A phenylalanine, flanked by an arginine and a tryptophan, sits in a loop of FilI, the methanogenesis regulatory histidine kinase of Methanothrix harundinacea. The surrounding surface mixes charged and hydrophobic side chains, and it is the target here for a 121-residue nanobody.

Target sequence: RDRLLSASAAASYSLLVNYDIDQIIIDVLQLLGEAVEADRAYIFENQTVDGEVLMSQRYEWTKGEVEPQINNPVLQSLPYHPDSSTFYEIISRGRPYVGLVKDLPESERAYLAPQGIVSILIVPIFVEDRLWGFIGFDDCHRERFWSNGEISVLQVAAGSIGGAFIR

Starting nanobody: DVQLVESGGGLVQPGGSLRLSCAASGFTFSRYAVGWFRQAPGKEREFIGAISGSGGRTYYAVSEKGRFTISRDNSKNTLYLQMNSLRPEDTAVYYCAASYYWTDLYDYDYWGQGTLVTVSS

Predicted complex (target, then binder):
Amino acid sequence: RDRLLSASAAASYSLLVNYDIDQIIIDVLQLLGEAVEADRAYIFENQTVDGEVLMSQRYEWTKGEVEPQINNPVLQSLPYHPDSSTFYEIISRGRPYVGLVKDLPESERAYLAPQGIVSILIVPIFVEDRLWGFIGFDDCHRERFWSNGEISVLQVAAGSIGGAFIR
Amino acid sequence: DVQLVESGGGLVQPGGSLRLSCAASGFTFSRYAVGWFRQAPGKEREFIGAISGSGGRTYYAVSEKGRFTISRDNSKNTLYLQMNSLRPEDTAVYYCAASYYWTDLYDYDYWGQGTLVTVSS
């Protein structure tokens, strides 16, 4: 907990004072991912194409030998599938998406289980009241509980990231 | 219609034990994490703990460690809270709640009406 608070503060400071947003975001993902003991941390950015909202993975940090997903073409220009998934409805309202993959609906498990994800936490990133994208954290080994304290600190960090993209 | 109905509350002496039940209907119980909250008079609602949809994992708030046990029986659509070594400070209305996600966030999807527990001589 103290590690996560310290990591969030350091991440927020780095986002305020640095000019190379791409490198700073990667450093932030490592800092936060290590603090919560995740196996992956990542950021997806939304784009609107012909009236459809698509998501693309832009940044990733992985712990040790965990298989990276950053070069997985399936994770580029991916539609949210709102008719078969509640994911978009949840995060577009500002709500964290969190849980054990085995307990999630089939439509959501179909995306997550092939990536080796056991527990997941996703926090939406808003820029000017618009869902810009999200930051996510995977645990590929443990059926873990994501506490309100952890989620709240990560929500603050997501806001800092959103602020950096405005600039 | 989604319903969560708590039962088992009542008057108990300090040091005693009480088992609360929460009967669920109107949704696929095993797909939801379920938890217990309580609210003492004049205080904010407090998270006690939660158990995952399959019942494989439990989480307890630090303040309740060792005295309370959460369990569920998915075949009976029922959540339980076993409370031991009760103190006057445990006097509160106890609520069960269900969430699509296993978490201690306030935004649980469904809530029961509560059952009163009074710990007093």

All structures and outcomes below are computed predictions, and none has been checked by experiment. Residues are numbered sequentially along each chain, without an antibody numbering scheme, and belong to the binder unless marked as the target's. Each design is made from the best so far, called the template. The first template is the starting nanobody, which has no reliable modelled position on the target.

Design 1 combines CDR2 and CDR3 edits. In the G53T+R57S+L105Y variant, the binder's predicted hold on the target is as poor as before. With no dependable pose, there are no contacts to interpret, and the edits are dropped.

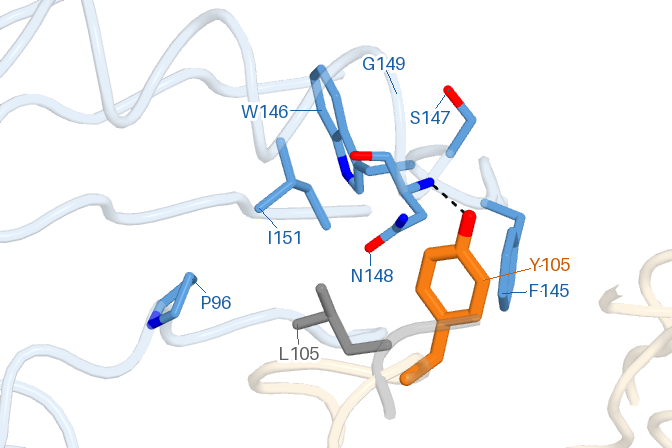
L105Y is shown near target P96, F145, N148 and I151, with the old side chain gray, the new one orange and target residues blue. Only one of the repeated predictions is pictured each time, with dashes for its possible hydrogen bonds; only those that persist from model to model count as bonds in the text.

Once W102Y+T103D+D104Y is introduced in design 2, the nanobody is expected to be neither a tighter nor a weaker binder. Rearranging the aromatic and acidic side chains of CDR3 leaves its placement unresolved, and the template stands.

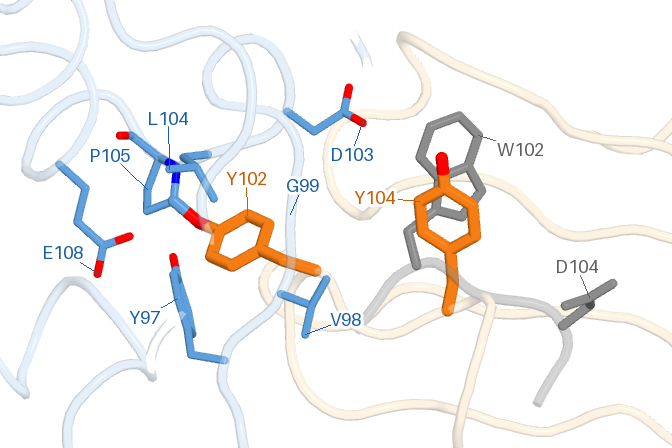
W102Y and D104Y are shown near target Y97, V98, D103 and P105, with the old binder laid onto the new pose.

Design 3 makes the edits G53T+R57Y+Y100R+L105Y, which raise predicted affinity greatly. A defined interface now appears. In CDR2, T53 hydrogen-bonds to target K102 and D103, while Y57 lies against target R142, E143 and R144. In CDR3, Y105 rests on target P96, N148, I151 and Q155 and hydrogen-bonds to the last of these. Tyrosine suits such a mixed patch, offering both a broad ring and a polar tip. R100 has no stable contact. This comparison cannot divide the credit, and all four edits enter the template.

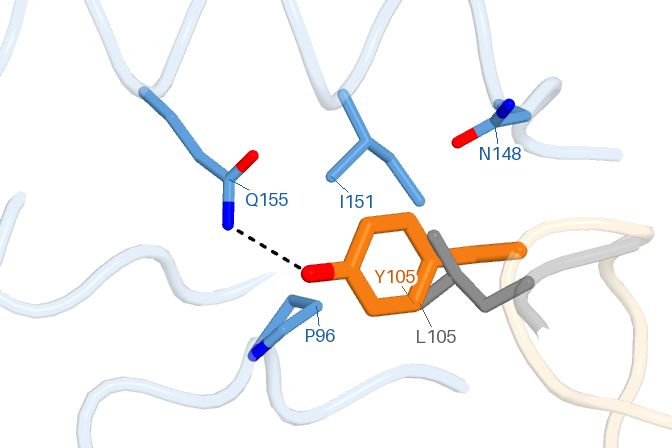
L105Y is shown with target P96, N148, I151 and Q155.

Design 4, the Y57S+S99T+Y108F variant, is predicted to bind far less tightly than the template. The defined pose disappears. Of the replaced residues, only Y57 has steady target contacts, but S99 and Y108 could matter by supporting the shape of CDR3. The edits are discarded.

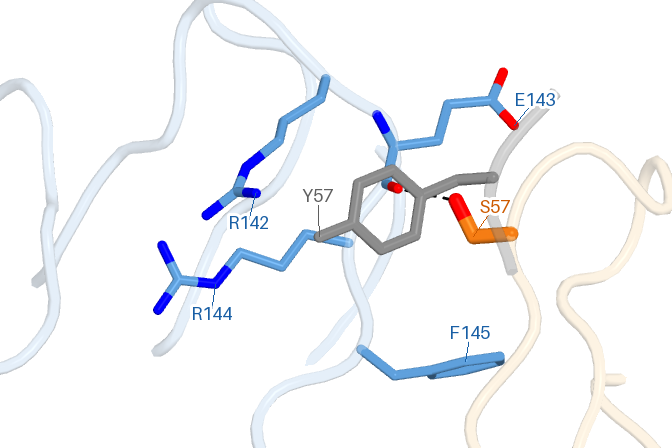
Y57S is shown with target R142, E143, R144 and F145.

For design 5, the framework edit V62D, the prediction is reduced binding. Where valine has no steady partner, aspartate forms a salt bridge with target R1. Elsewhere, W102 trades a hydrogen bond to the backbone of target R144 for one to that of target W146, T53 loses its bond to target D103, and Y106 no longer rests on target P96. The new ion pair apparently fails to repay these shifts, so V62 stays.

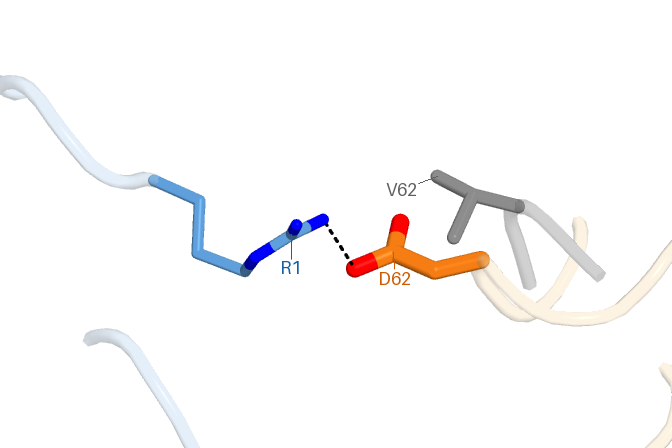
V62D is shown with target R1.

In design 6, the Y57S variant, the binder's modelled hold is about unchanged. Serine gives up the ring's contacts with target R142 and R144 but still touches target E143 and now hydrogen-bonds to it. Neighbouring CDR2 hydrogen bonds rearrange, and the template is kept.

This single edit clarifies two earlier results. The collapse in design 4 probably depends on S99T, Y108F or both. Also, design 6 differs from design 1 only by Y100R, so that edit is decisive in this background, although direct contacts do not explain why.

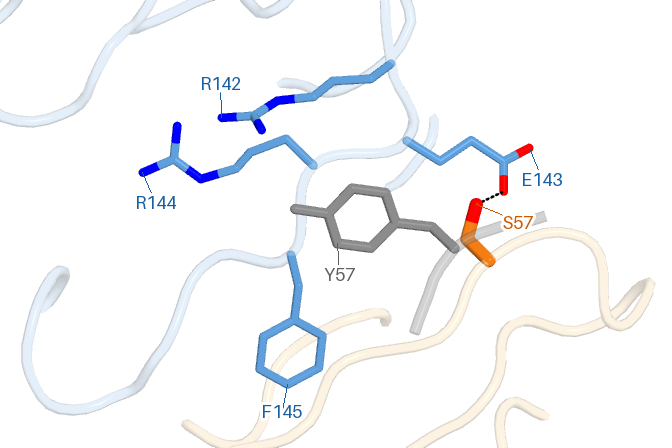
Y57S is shown beside the target loop from R142 to F145.

Once A33H+R100K is introduced in design 7, the nanobody becomes a tighter binder in the prediction. In CDR1, histidine reaches target D103 with a hydrogen bond that alanine's side chain cannot make. K100 keeps the positive charge and just grazes the same aspartate. Y106 gains a bond to the backbone of target V98, while S52 and T53 lose hydrogen bonds. A donor and a cation plausibly suit this acidic spot, though their effects are not separated. Both edits join the template.

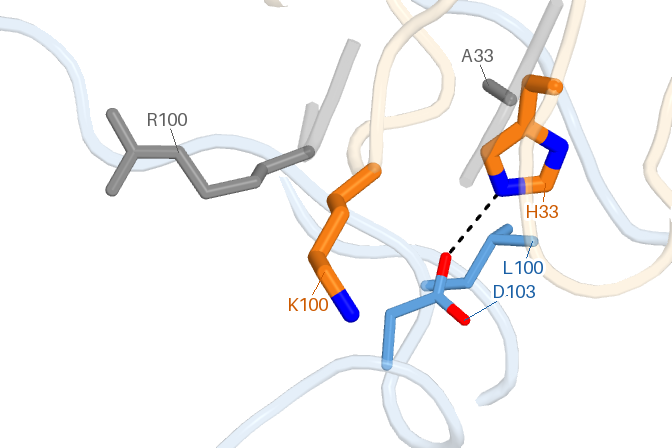
A33H and R100K are shown with target L100 and D103.

Design 8 applies H33A+Y57T+K100R, which lowers predicted affinity. Reversing the previous pair removes the bond from H33 to target D103. The bond from Y106 to target V98 also goes, as does the packing of D104 against target S147 and N148. T57 hydrogen-bonds to target E143 and other CDR2 bonds return, but these seem an inadequate exchange. The template is retained.

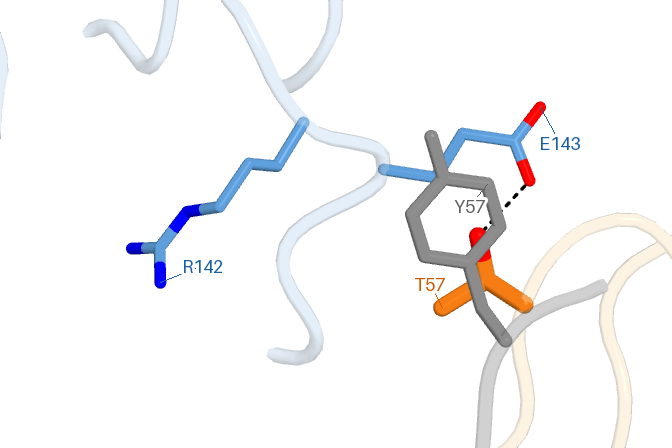
Y57T is shown with target R142 and E143.

Design 9, the V34M+G35S+Y57S+D107E variant, is expected to bind slightly more tightly than the template. S57 replaces the tyrosine's packing with a hydrogen bond to target E143. The other edited positions, in CDR1 and CDR3, make no lasting target contact before or after. However, A50 now meets target F145 and Y105 settles against target Q155, which suggests a small indirect improvement in fit. All four edits are carried forward.

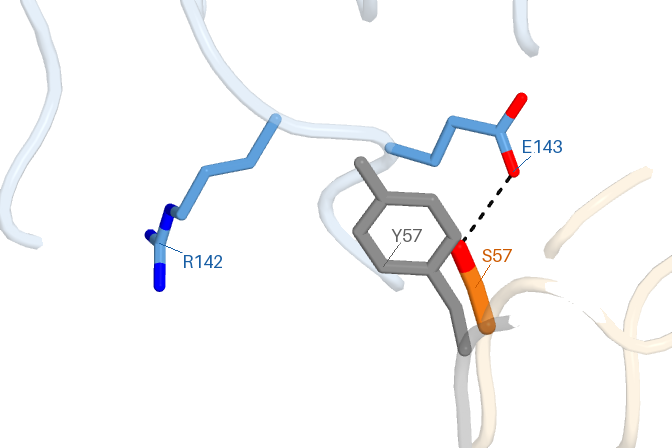
Y57S is shown beside target R142 and E143.

For design 10, S35G+A50S, the prediction is sharply reduced binding. The methyl group of A50, in CDR2, sits against target F145, whereas serine only brushes the ring. H33 loses its bond to target D103 and W102 its bond to the backbone of target E143, despite new bonds from CDR2. A hydroxyl may be poorly accommodated beside the phenylalanine, although S35G, which has no steady target contact, could contribute. Neither edit is kept.

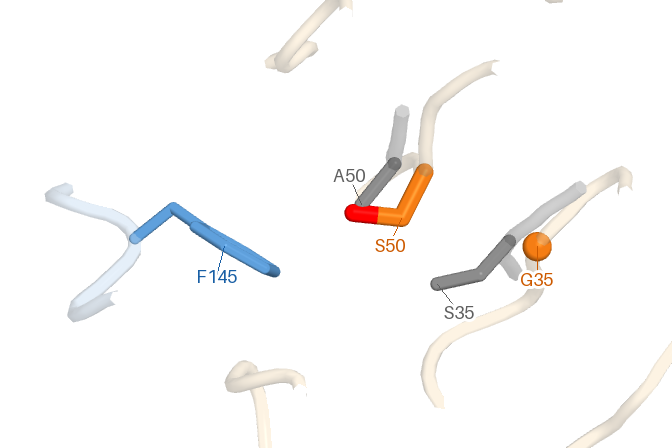
A50S and S35G are shown with target F145.

In design 11, the S35G+V62D+K100Y variant, the binder's computed hold is weaker. Y100 hydrogen-bonds to the backbone of target D103, but the positive charge near that acid is gone, and Y106 loses its bond to target V98. Positions 35 and 62 have no steady partners. The result fits a preference for a cation at position 100, without isolating it. The template stands.

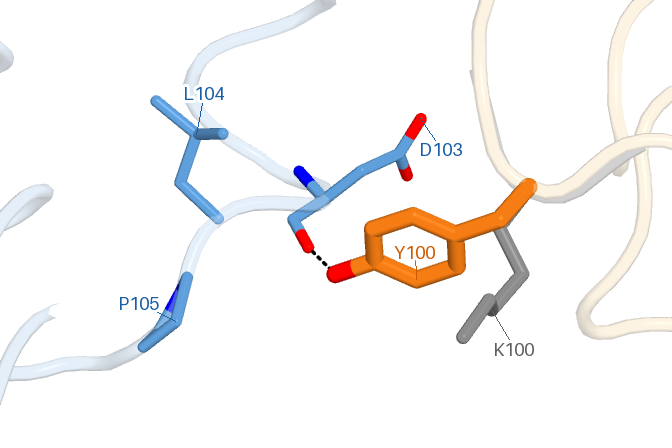
K100Y is shown with target D103, L104 and P105.

Once T103Q is introduced in design 12, the nanobody is predicted to become a much weaker binder. T103, in CDR3, touches target V98 and hydrogen-bonds to the backbone of target W146. Glutamine keeps only the first contact. A50 also parts from target F145, and a Y106 backbone bond shifts from target V98 to target Y97. The longer side chain probably cannot fit where threonine does and so displaces its neighbours. T103 is retained.

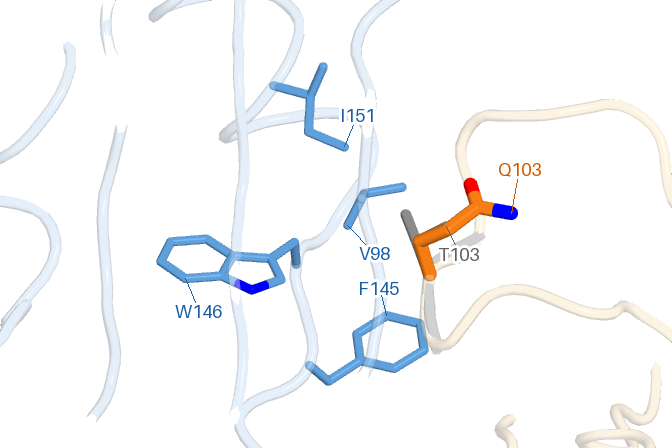
T103Q is shown with target V98, F145, W146 and I151.

Design 13 carries R31D+S35G+V62D, which leaves predicted affinity about unchanged. CDR1 positions 31 and 35 have no steady contacts either way, and D62 only skims target R1. W102 gains packing on target E143 as Y105 loses packing on target Q155. Thus S35G and V62D are tolerated in this combination, which strengthens the suspicion of A50S in design 10. The template does not change.

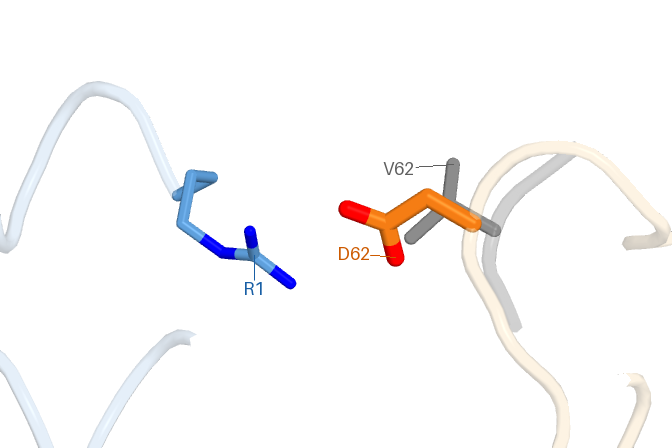
V62D is shown near target R1.

Design 14, the S35G+A50V+T53D variant, is expected to bind less tightly than the template. Valine preserves the contact with target F145, while Y105 loses its packing on target Q155. Where T53 scarcely reaches target K102, D53 forms a salt bridge, but it also lies close to the negative charge of target D103. Repulsion may offset the attraction, though the other edits could share the cost. All three are dropped.

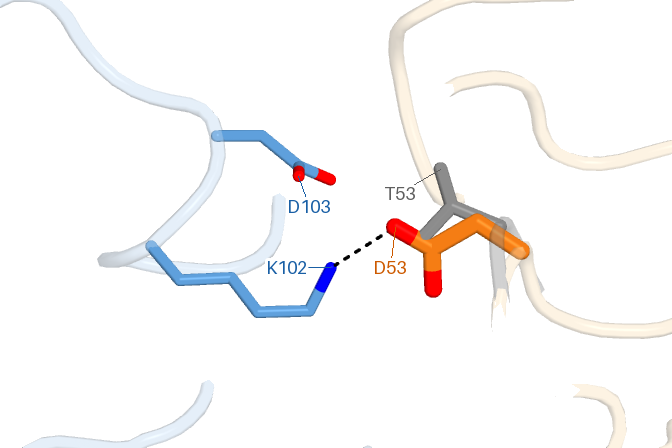
T53D is shown with target K102 and D103.

The best design overall is design 9, predicted to bind far better than the start. It carries A33H+V34M+G35S+G53T+R57S+Y100K+L105Y+D107E.

Final sequence: DVQLVESGGGLVQPGGSLRLSCAASGFTFSRYHMSWFRQAPGKEREFIGAISTSGGSTYYAVSEKGRFTISRDNSKNTLYLQMNSLRPEDTAVYYCAASKYWTDYYEYDYWGQGTLVTVSS

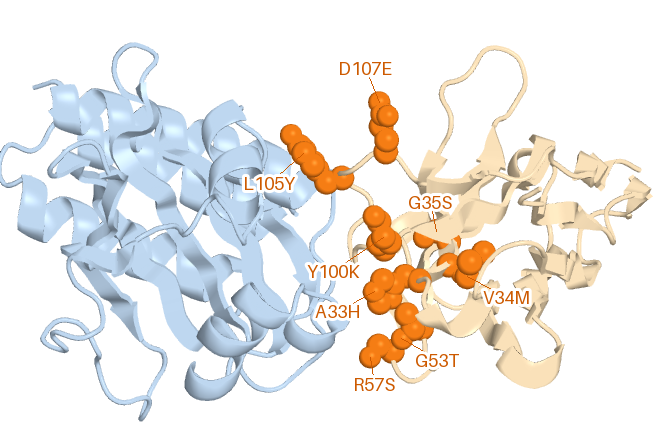
The final complex is shown with the target pale blue, the binder pale orange and the side chains that differ from the start as orange spheres.

The predictions favor a binder that surrounds target F145 with nonpolar surface, supplied here by F47, A50, Y59 and W102. CDR3 carries much of the interface, with W102, T103, D104 and Y106 all hydrogen-bonding to the target's backbone. Position 103 favors compact threonine, and tyrosines at 105 and 106 cover the patch around target P96. Near target D103, the favored pairing is histidine at 33 with lysine at 100, while position 57 accepts either serine or tyrosine.

The predictions argue against glutamine at 103 and, less certainly, against a polar residue at 50, tyrosine at 100, an acid at 53 and the pair S99T+Y108F. They favor preserving the close packing and backbone hydrogen bonds over adding a salt bridge at their expense.